Q: How does an antibody grip a surface where acidic side chains lie among small hydrophobic patches and exposed backbone? Burying polar groups costs them their water, so they need suitable partners. That is the problem posed by this PIN domain-containing protein from the Terrabacteria group.

The target is: MTVLNAIVDTDVFSCVYVLPRGSDPRTAGWTDALADRRVIISFQTRAEILGGARQKGWGAPRINRLQEILARTPTIHSDNDVVDAYVHLSAECREVGHPLHEKIHTADRWIAACAIAKGVELFSGDAIFHGVPNLNVHS

The starting antibody Fv is: VH: QVQLVQSGAEVKKPGASVKVSCKAFGYTFTSYFIHWVRQAPGQGLEWVGWIGPEYDVAKYAQKFQGRVTMTRDTSISTAYMELSRLRSDDTAVYYCARARGSGYKNALDVWGQGTMVTVSS VL: DIQMTQSPSSVSASVGDRVTIACRASQDIKKYLNWYQQRPGKAPQLLIYAASTLRSGVPSRFSGSGSGTDFTLTINSLQPEDFATYYCQQSYSITYTFGGGTKLEIK

A: I'll mark binder residues HC for heavy chain and LC for light chain, numbering each chain sequentially rather than by an antibody scheme. All structures and binding effects here are computed estimates that await experimental confirmation.

Q: The first round is LC I94T, in CDR-L3, where isoleucine rests against target N134 and N136. Would this mutation improve our hit?

A: Yes, it is a predicted improvement, and the variant becomes the parent sequence. Threonine keeps the contact with target N134 and loses N136. A smaller, more polar side chain probably suits these amide neighbours better.

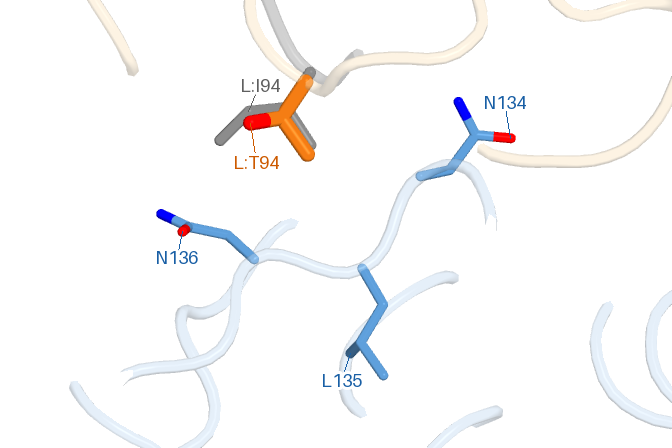
LC I94T near target N134, L135 and N136, with the old side chain gray, the new one orange and target residues blue. The close-ups each come from a single predicted structure, whose polar contacts are dashed; the text goes by what most predictions agree on, which may be fewer bonds.

Q: Next door, LC T95 has no steady target contact. Does LC T95V give better affinity than the parent sequence?

A: No, predicted affinity is about equal, so threonine stays. Valine finds no partner either, which likely explains the indifference.

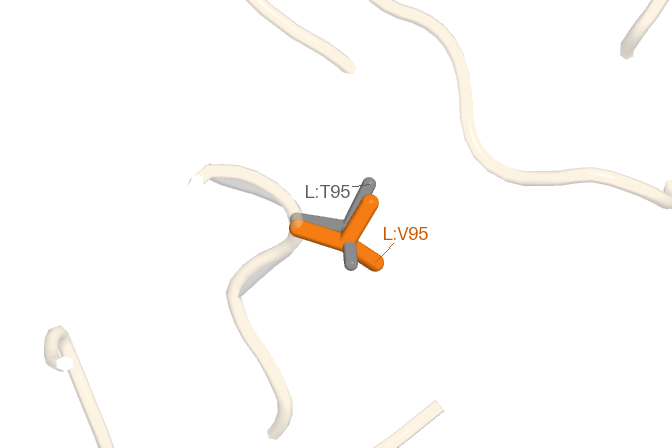
LC T95V, with no target residue close enough to draw.

Q: HC Y104, in CDR-H3, lies against H88 on a target helix. After HC Y104D, does the antibody bind more or less avidly?

A: Far less avidly, the prediction says, and tyrosine stays. No reliable pose emerges. Aspartate removes the ring that covers the histidine and may also be repelled by nearby target E92.

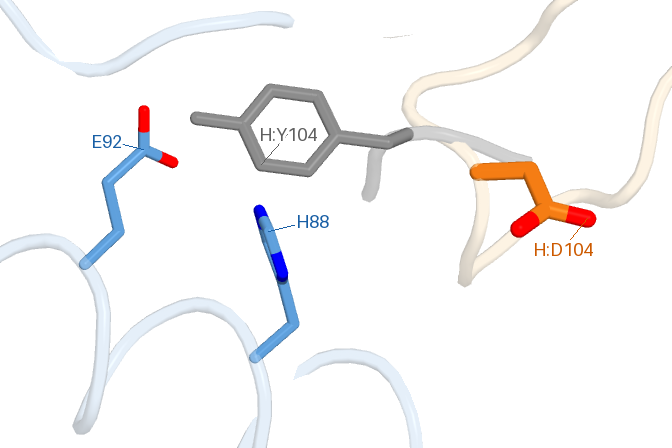
HC Y104D laid onto the parent pose, near target H88 and E92.

Q: HC S31, in CDR-H1, hydrogen-bonds to target D81. Does HC S31N tighten or loosen the modelled complex?

A: It loosens the modelled complex, so serine is kept. Asparagine still touches target D81, but the hydrogen bond is gone. Its longer side chain probably places the donor poorly.

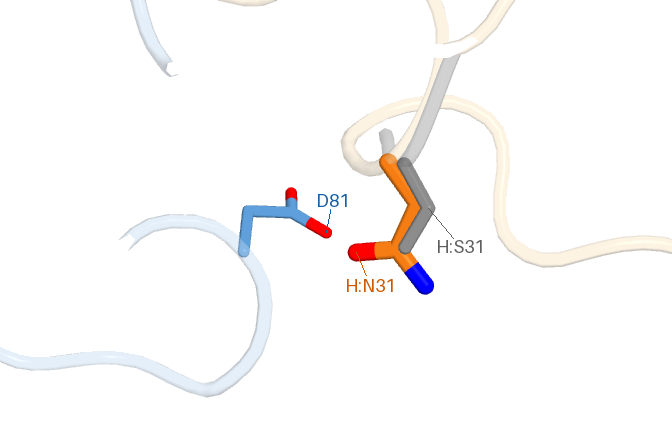
HC S31N beside target D81.

Q: HC A58, in CDR-H2, makes no lasting contact with the target. Would HC A58T be an improvement?

A: No, it is predicted to be a lateral change and is not carried forward. Threonine also stays clear of the target, so its hydroxyl apparently adds nothing.

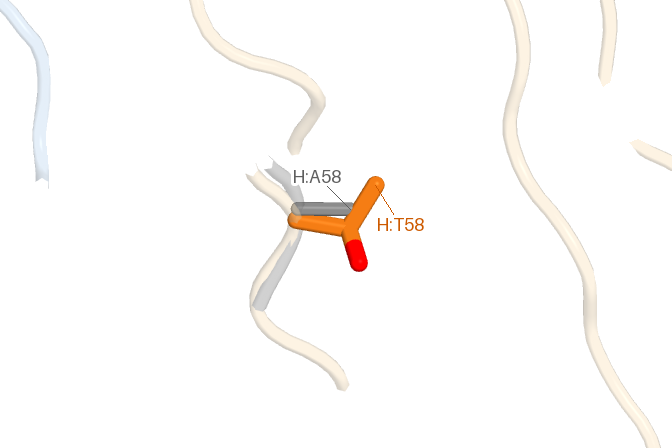
HC A58T, with no target residue within drawing range.

Q: HC R100, in CDR-H3, forms salt bridges with target D81 and D84. Does HC R100K give better affinity?

A: Yes, predicted affinity is better, and the mutation joins LC I94T in the parent sequence. Lysine keeps the bridge to target D81 but gives up D84. The positive charge is preserved, though the contacts alone don't explain the gain.

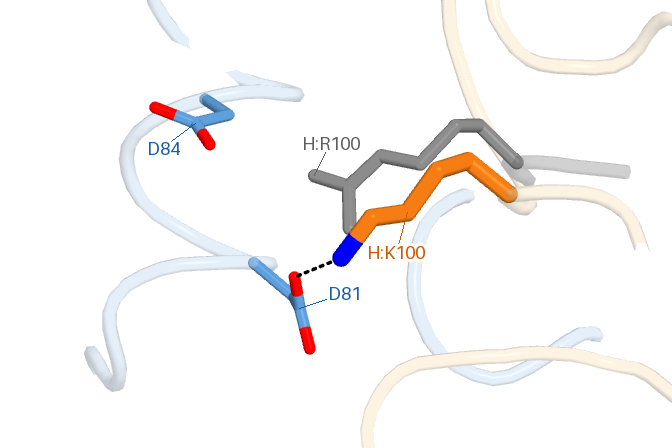
HC R100K with target D81 and D84.

Q: Return to HC S31 and its hydrogen bond to target D81. Is binding more or less avid after HC S31D?

A: Much less avid in the prediction, so the parent sequence stands. The complex has no dependable arrangement. Aspartate likely fails because it replaces a hydrogen-bond donor with a negative charge facing another carboxylate.

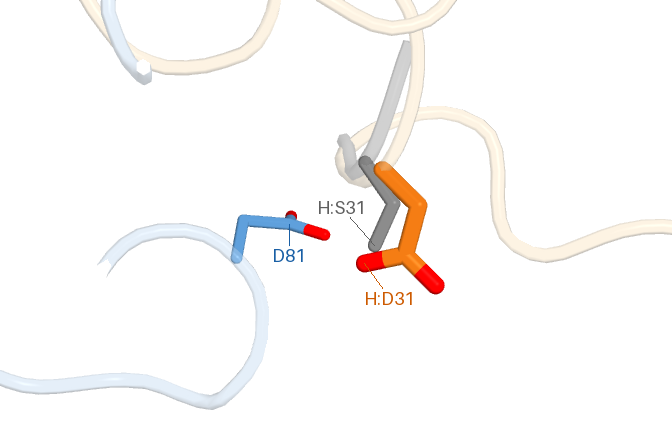
HC S31D laid onto the parent pose, beside target D81.

Q: HC K100 now makes the salt bridge to target D81. In the model, does HC K100N tighten or loosen the complex?

A: It greatly loosens the modelled complex, and lysine stays. The antibody adopts a different pose, with the asparagine hydrogen-bonding to target N136. Since arginine and lysine both pair with target D81, a long, positive side chain here seems to anchor the original orientation.

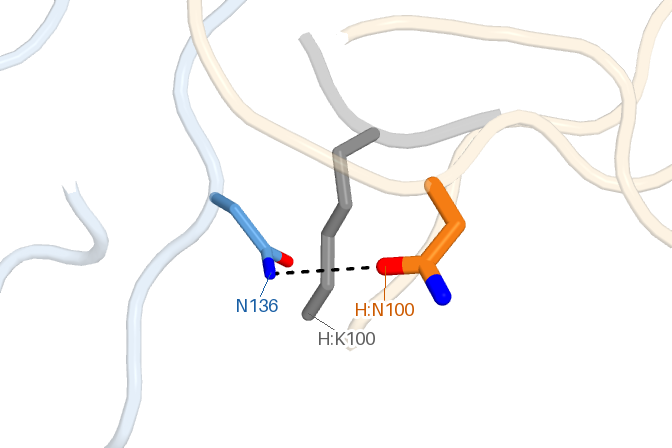
HC K100N near target N136, with the parent binder laid onto the variant's pose.

Q: Would HC Y104R, replacing the tyrosine that leans on target H88, improve our hit?

A: No, it is a large predicted setback and is dropped. The antibody cannot be placed with confidence. Arginine is long and could in principle pair with target E92, but apparently neither property substitutes for an aromatic ring.

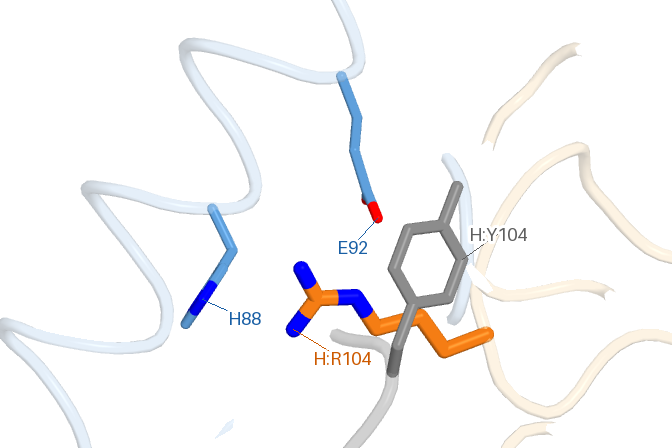
HC Y104R with target H88 and E92.

Q: HC S102, in CDR-H3, sits against A85 on a target helix. Does HC S102L give better affinity than the parent sequence?

A: No, computed affinity is poorer, so serine remains. Leucine contacts target D84 instead of A85. It may be too bulky for the original spot, leaving a hydrocarbon against a carboxylate that prefers water.

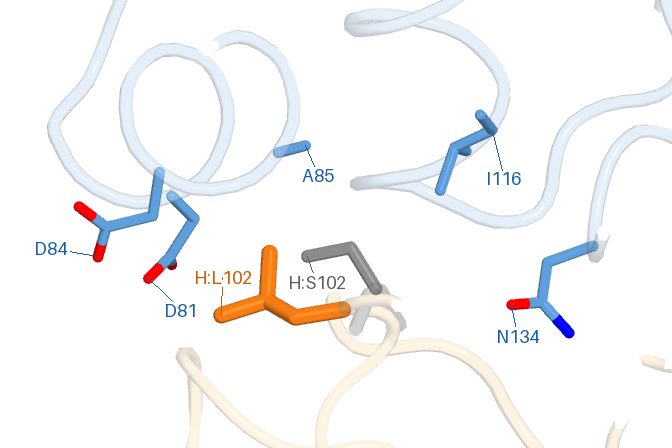
HC S102L among target D81, D84, A85, I116 and N134.

Q: HC S31 still hydrogen-bonds to target D81. With HC K100 now in the parent sequence, does HC S31N make binding more or less avid?

A: Far less avid, by the prediction, and serine is again kept. This time no trustworthy pose appears. Both HC positions engage target D81, so perhaps losing the serine's bond matters more once arginine's extra bridge to target D84 is absent.

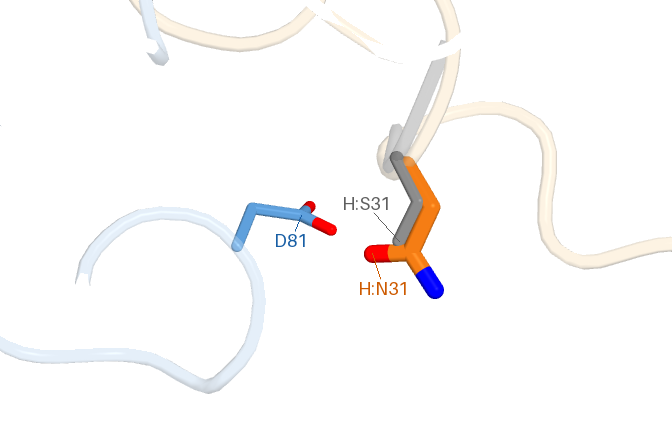
HC S31N laid onto the pose of the HC K100 parent, beside target D81.

Q: HC Y104S trades the tyrosine against target H88 for a small alcohol. Does the complex tighten or loosen?

A: The modelled complex loosens sharply, so the parent sequence is unchanged. Its geometry becomes uncertain, suggesting that a hydroxyl alone is not enough. Aspartate, arginine and serine all lack the broad aromatic face, which is the likeliest shared cause.

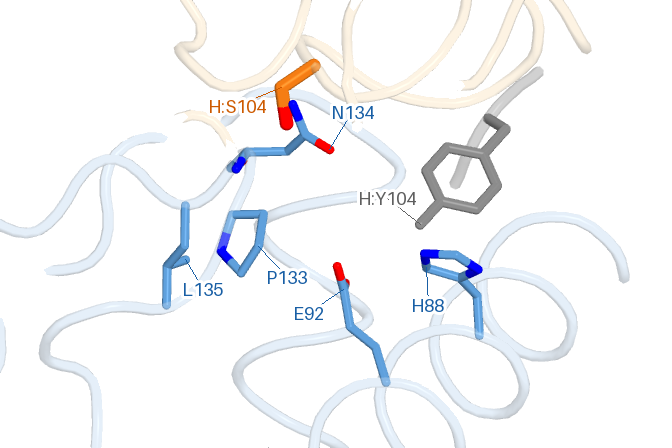
HC Y104S laid onto the parent pose, near target H88, E92, P133, N134 and L135.

Q: LC K30, in CDR-L1, only grazes target E92. Would swapping to LC K30R improve our hit?

A: Yes, an improvement is predicted, and it enters the parent sequence. Arginine forms a salt bridge with target E92, lies against E92, V96 and P133, and hydrogen-bonds to the backbone of target G131. Its reach and flat guanidinium group probably let it span the helix and the neighbouring loop.

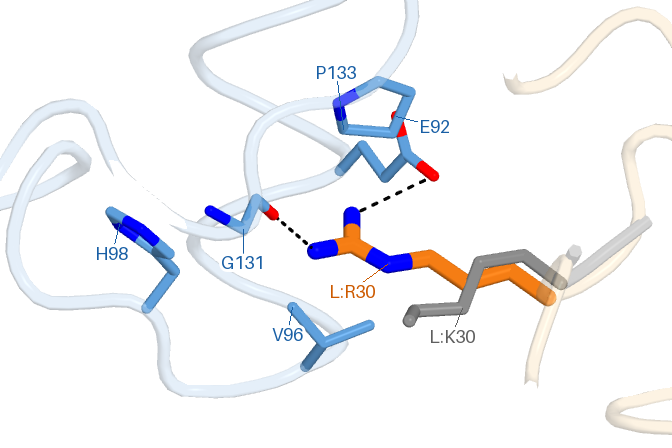
LC K30R among target E92, V96, H98, G131 and P133.

Q: LC S93, in CDR-L3, just brushes target N134. Does LC S93T give better affinity?

A: No, expected affinity is about equal, and serine stays. Threonine's contact with target N134 is just as marginal, so the added methyl seems to find nothing useful to cover.

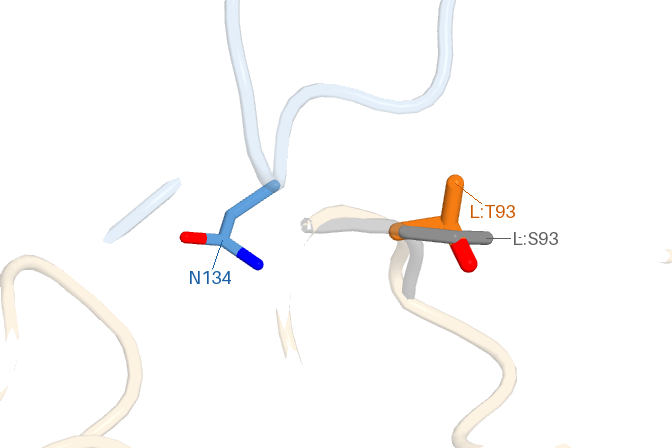
LC S93T beside target N134.

Q: And after LC S93N, at that same glancing contact with target N134, is binding more or less avid?

A: Apparently neither; predicted binding is unchanged, and so is the parent sequence. Asparagine also only skims target N134. Neighbouring LC S91 and Y92 bond to that residue through their backbones, which may leave this side chain little to do.

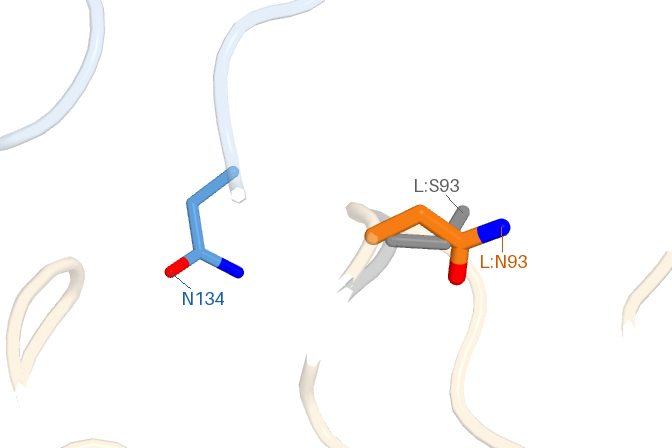
LC S93N beside target N134.

Q: HC F33, in CDR-H1, covers target A117, K118 and G119, where a helix runs into a loop. Does HC F33S tighten or loosen the complex?

A: It loosens the modelled complex severely, and phenylalanine is retained. No convincing pose remains. Serine is probably too small and polar to cover that patch.

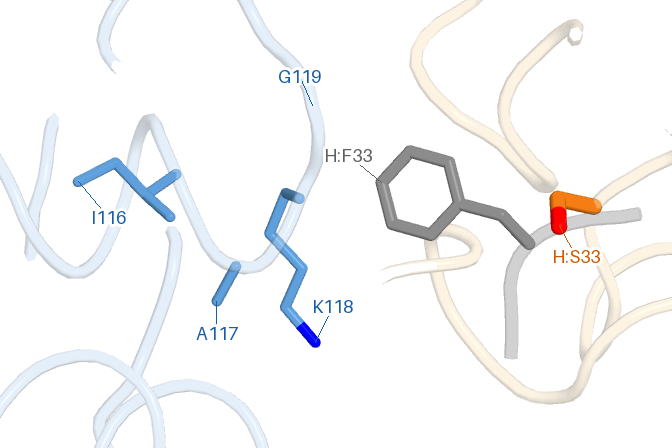
HC F33S with target I116, A117, K118 and G119.

Q: Would HC F33M, replacing the same ring over target A117, K118 and G119, be an improvement?

A: No, it is a major predicted setback, and phenylalanine stays. Again the pose is unresolved. Methionine is hydrophobic but flexible, so the patch appears to need the ring's flat, rigid shape as well.

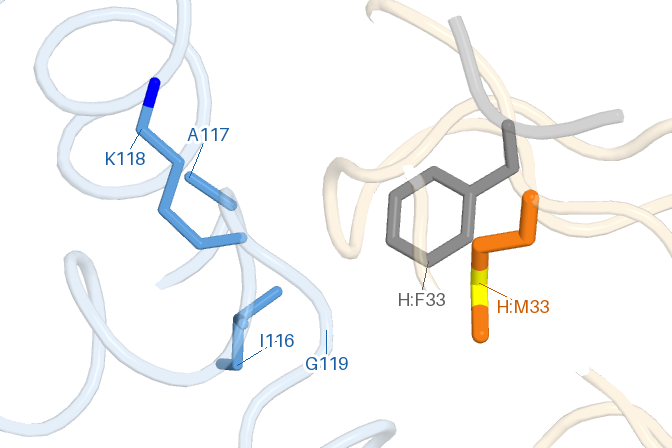
HC F33M with target I116, A117, K118 and G119.

Q: Which sequence ranks best overall?

A: The one carrying HC R100K and LC K30R/I94T. It is predicted to bind far better than the start, with a confidently modelled interface.

Its sequence is: VH: QVQLVQSGAEVKKPGASVKVSCKAFGYTFTSYFIHWVRQAPGQGLEWVGWIGPEYDVAKYAQKFQGRVTMTRDTSISTAYMELSRLRSDDTAVYYCARAKGSGYKNALDVWGQGTMVTVSS VL: DIQMTQSPSSVSASVGDRVTIACRASQDIRKYLNWYQQRPGKAPQLLIYAASTLRSGVPSRFSGSGSGTDFTLTINSLQPEDFATYYCQQSYSTTYTFGGGTKLEIK

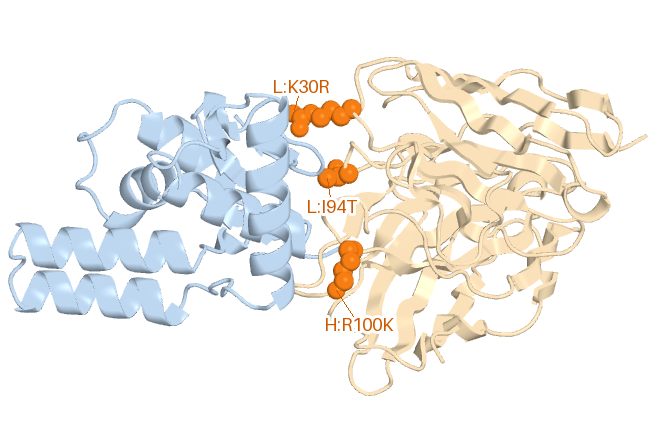
The whole final complex, with the target pale blue, the binder pale orange and the side chains of HC R100K and LC K30R/I94T as orange spheres.

Q: So what does this target want from a binder?

A: The predictions favor positive side chains facing its acidic helical surface, chosen to fit each spot: lysine at HC 100 for target D81, and arginine at LC 30 for target E92 and the adjacent loop. They favor aromatic rings at HC F33, over target A117 to G119, and at HC Y104, against target H88. Small polar residues do best among those compared at HC S31, HC S102 and LC T94.

HC W50, Y55 and N106 and LC Y32, S91 and Y92 also line the modelled interface, though no mutation tests them. The substitutions at HC A58, LC S93 and LC T95 make little predicted difference. What the predictions disfavor is removing the ring at HC 33 or 104, losing the charge at HC 100, putting a bulky hydrophobe at HC 102, or replacing the HC S31 hydroxyl with an amide or an acid beside target D81.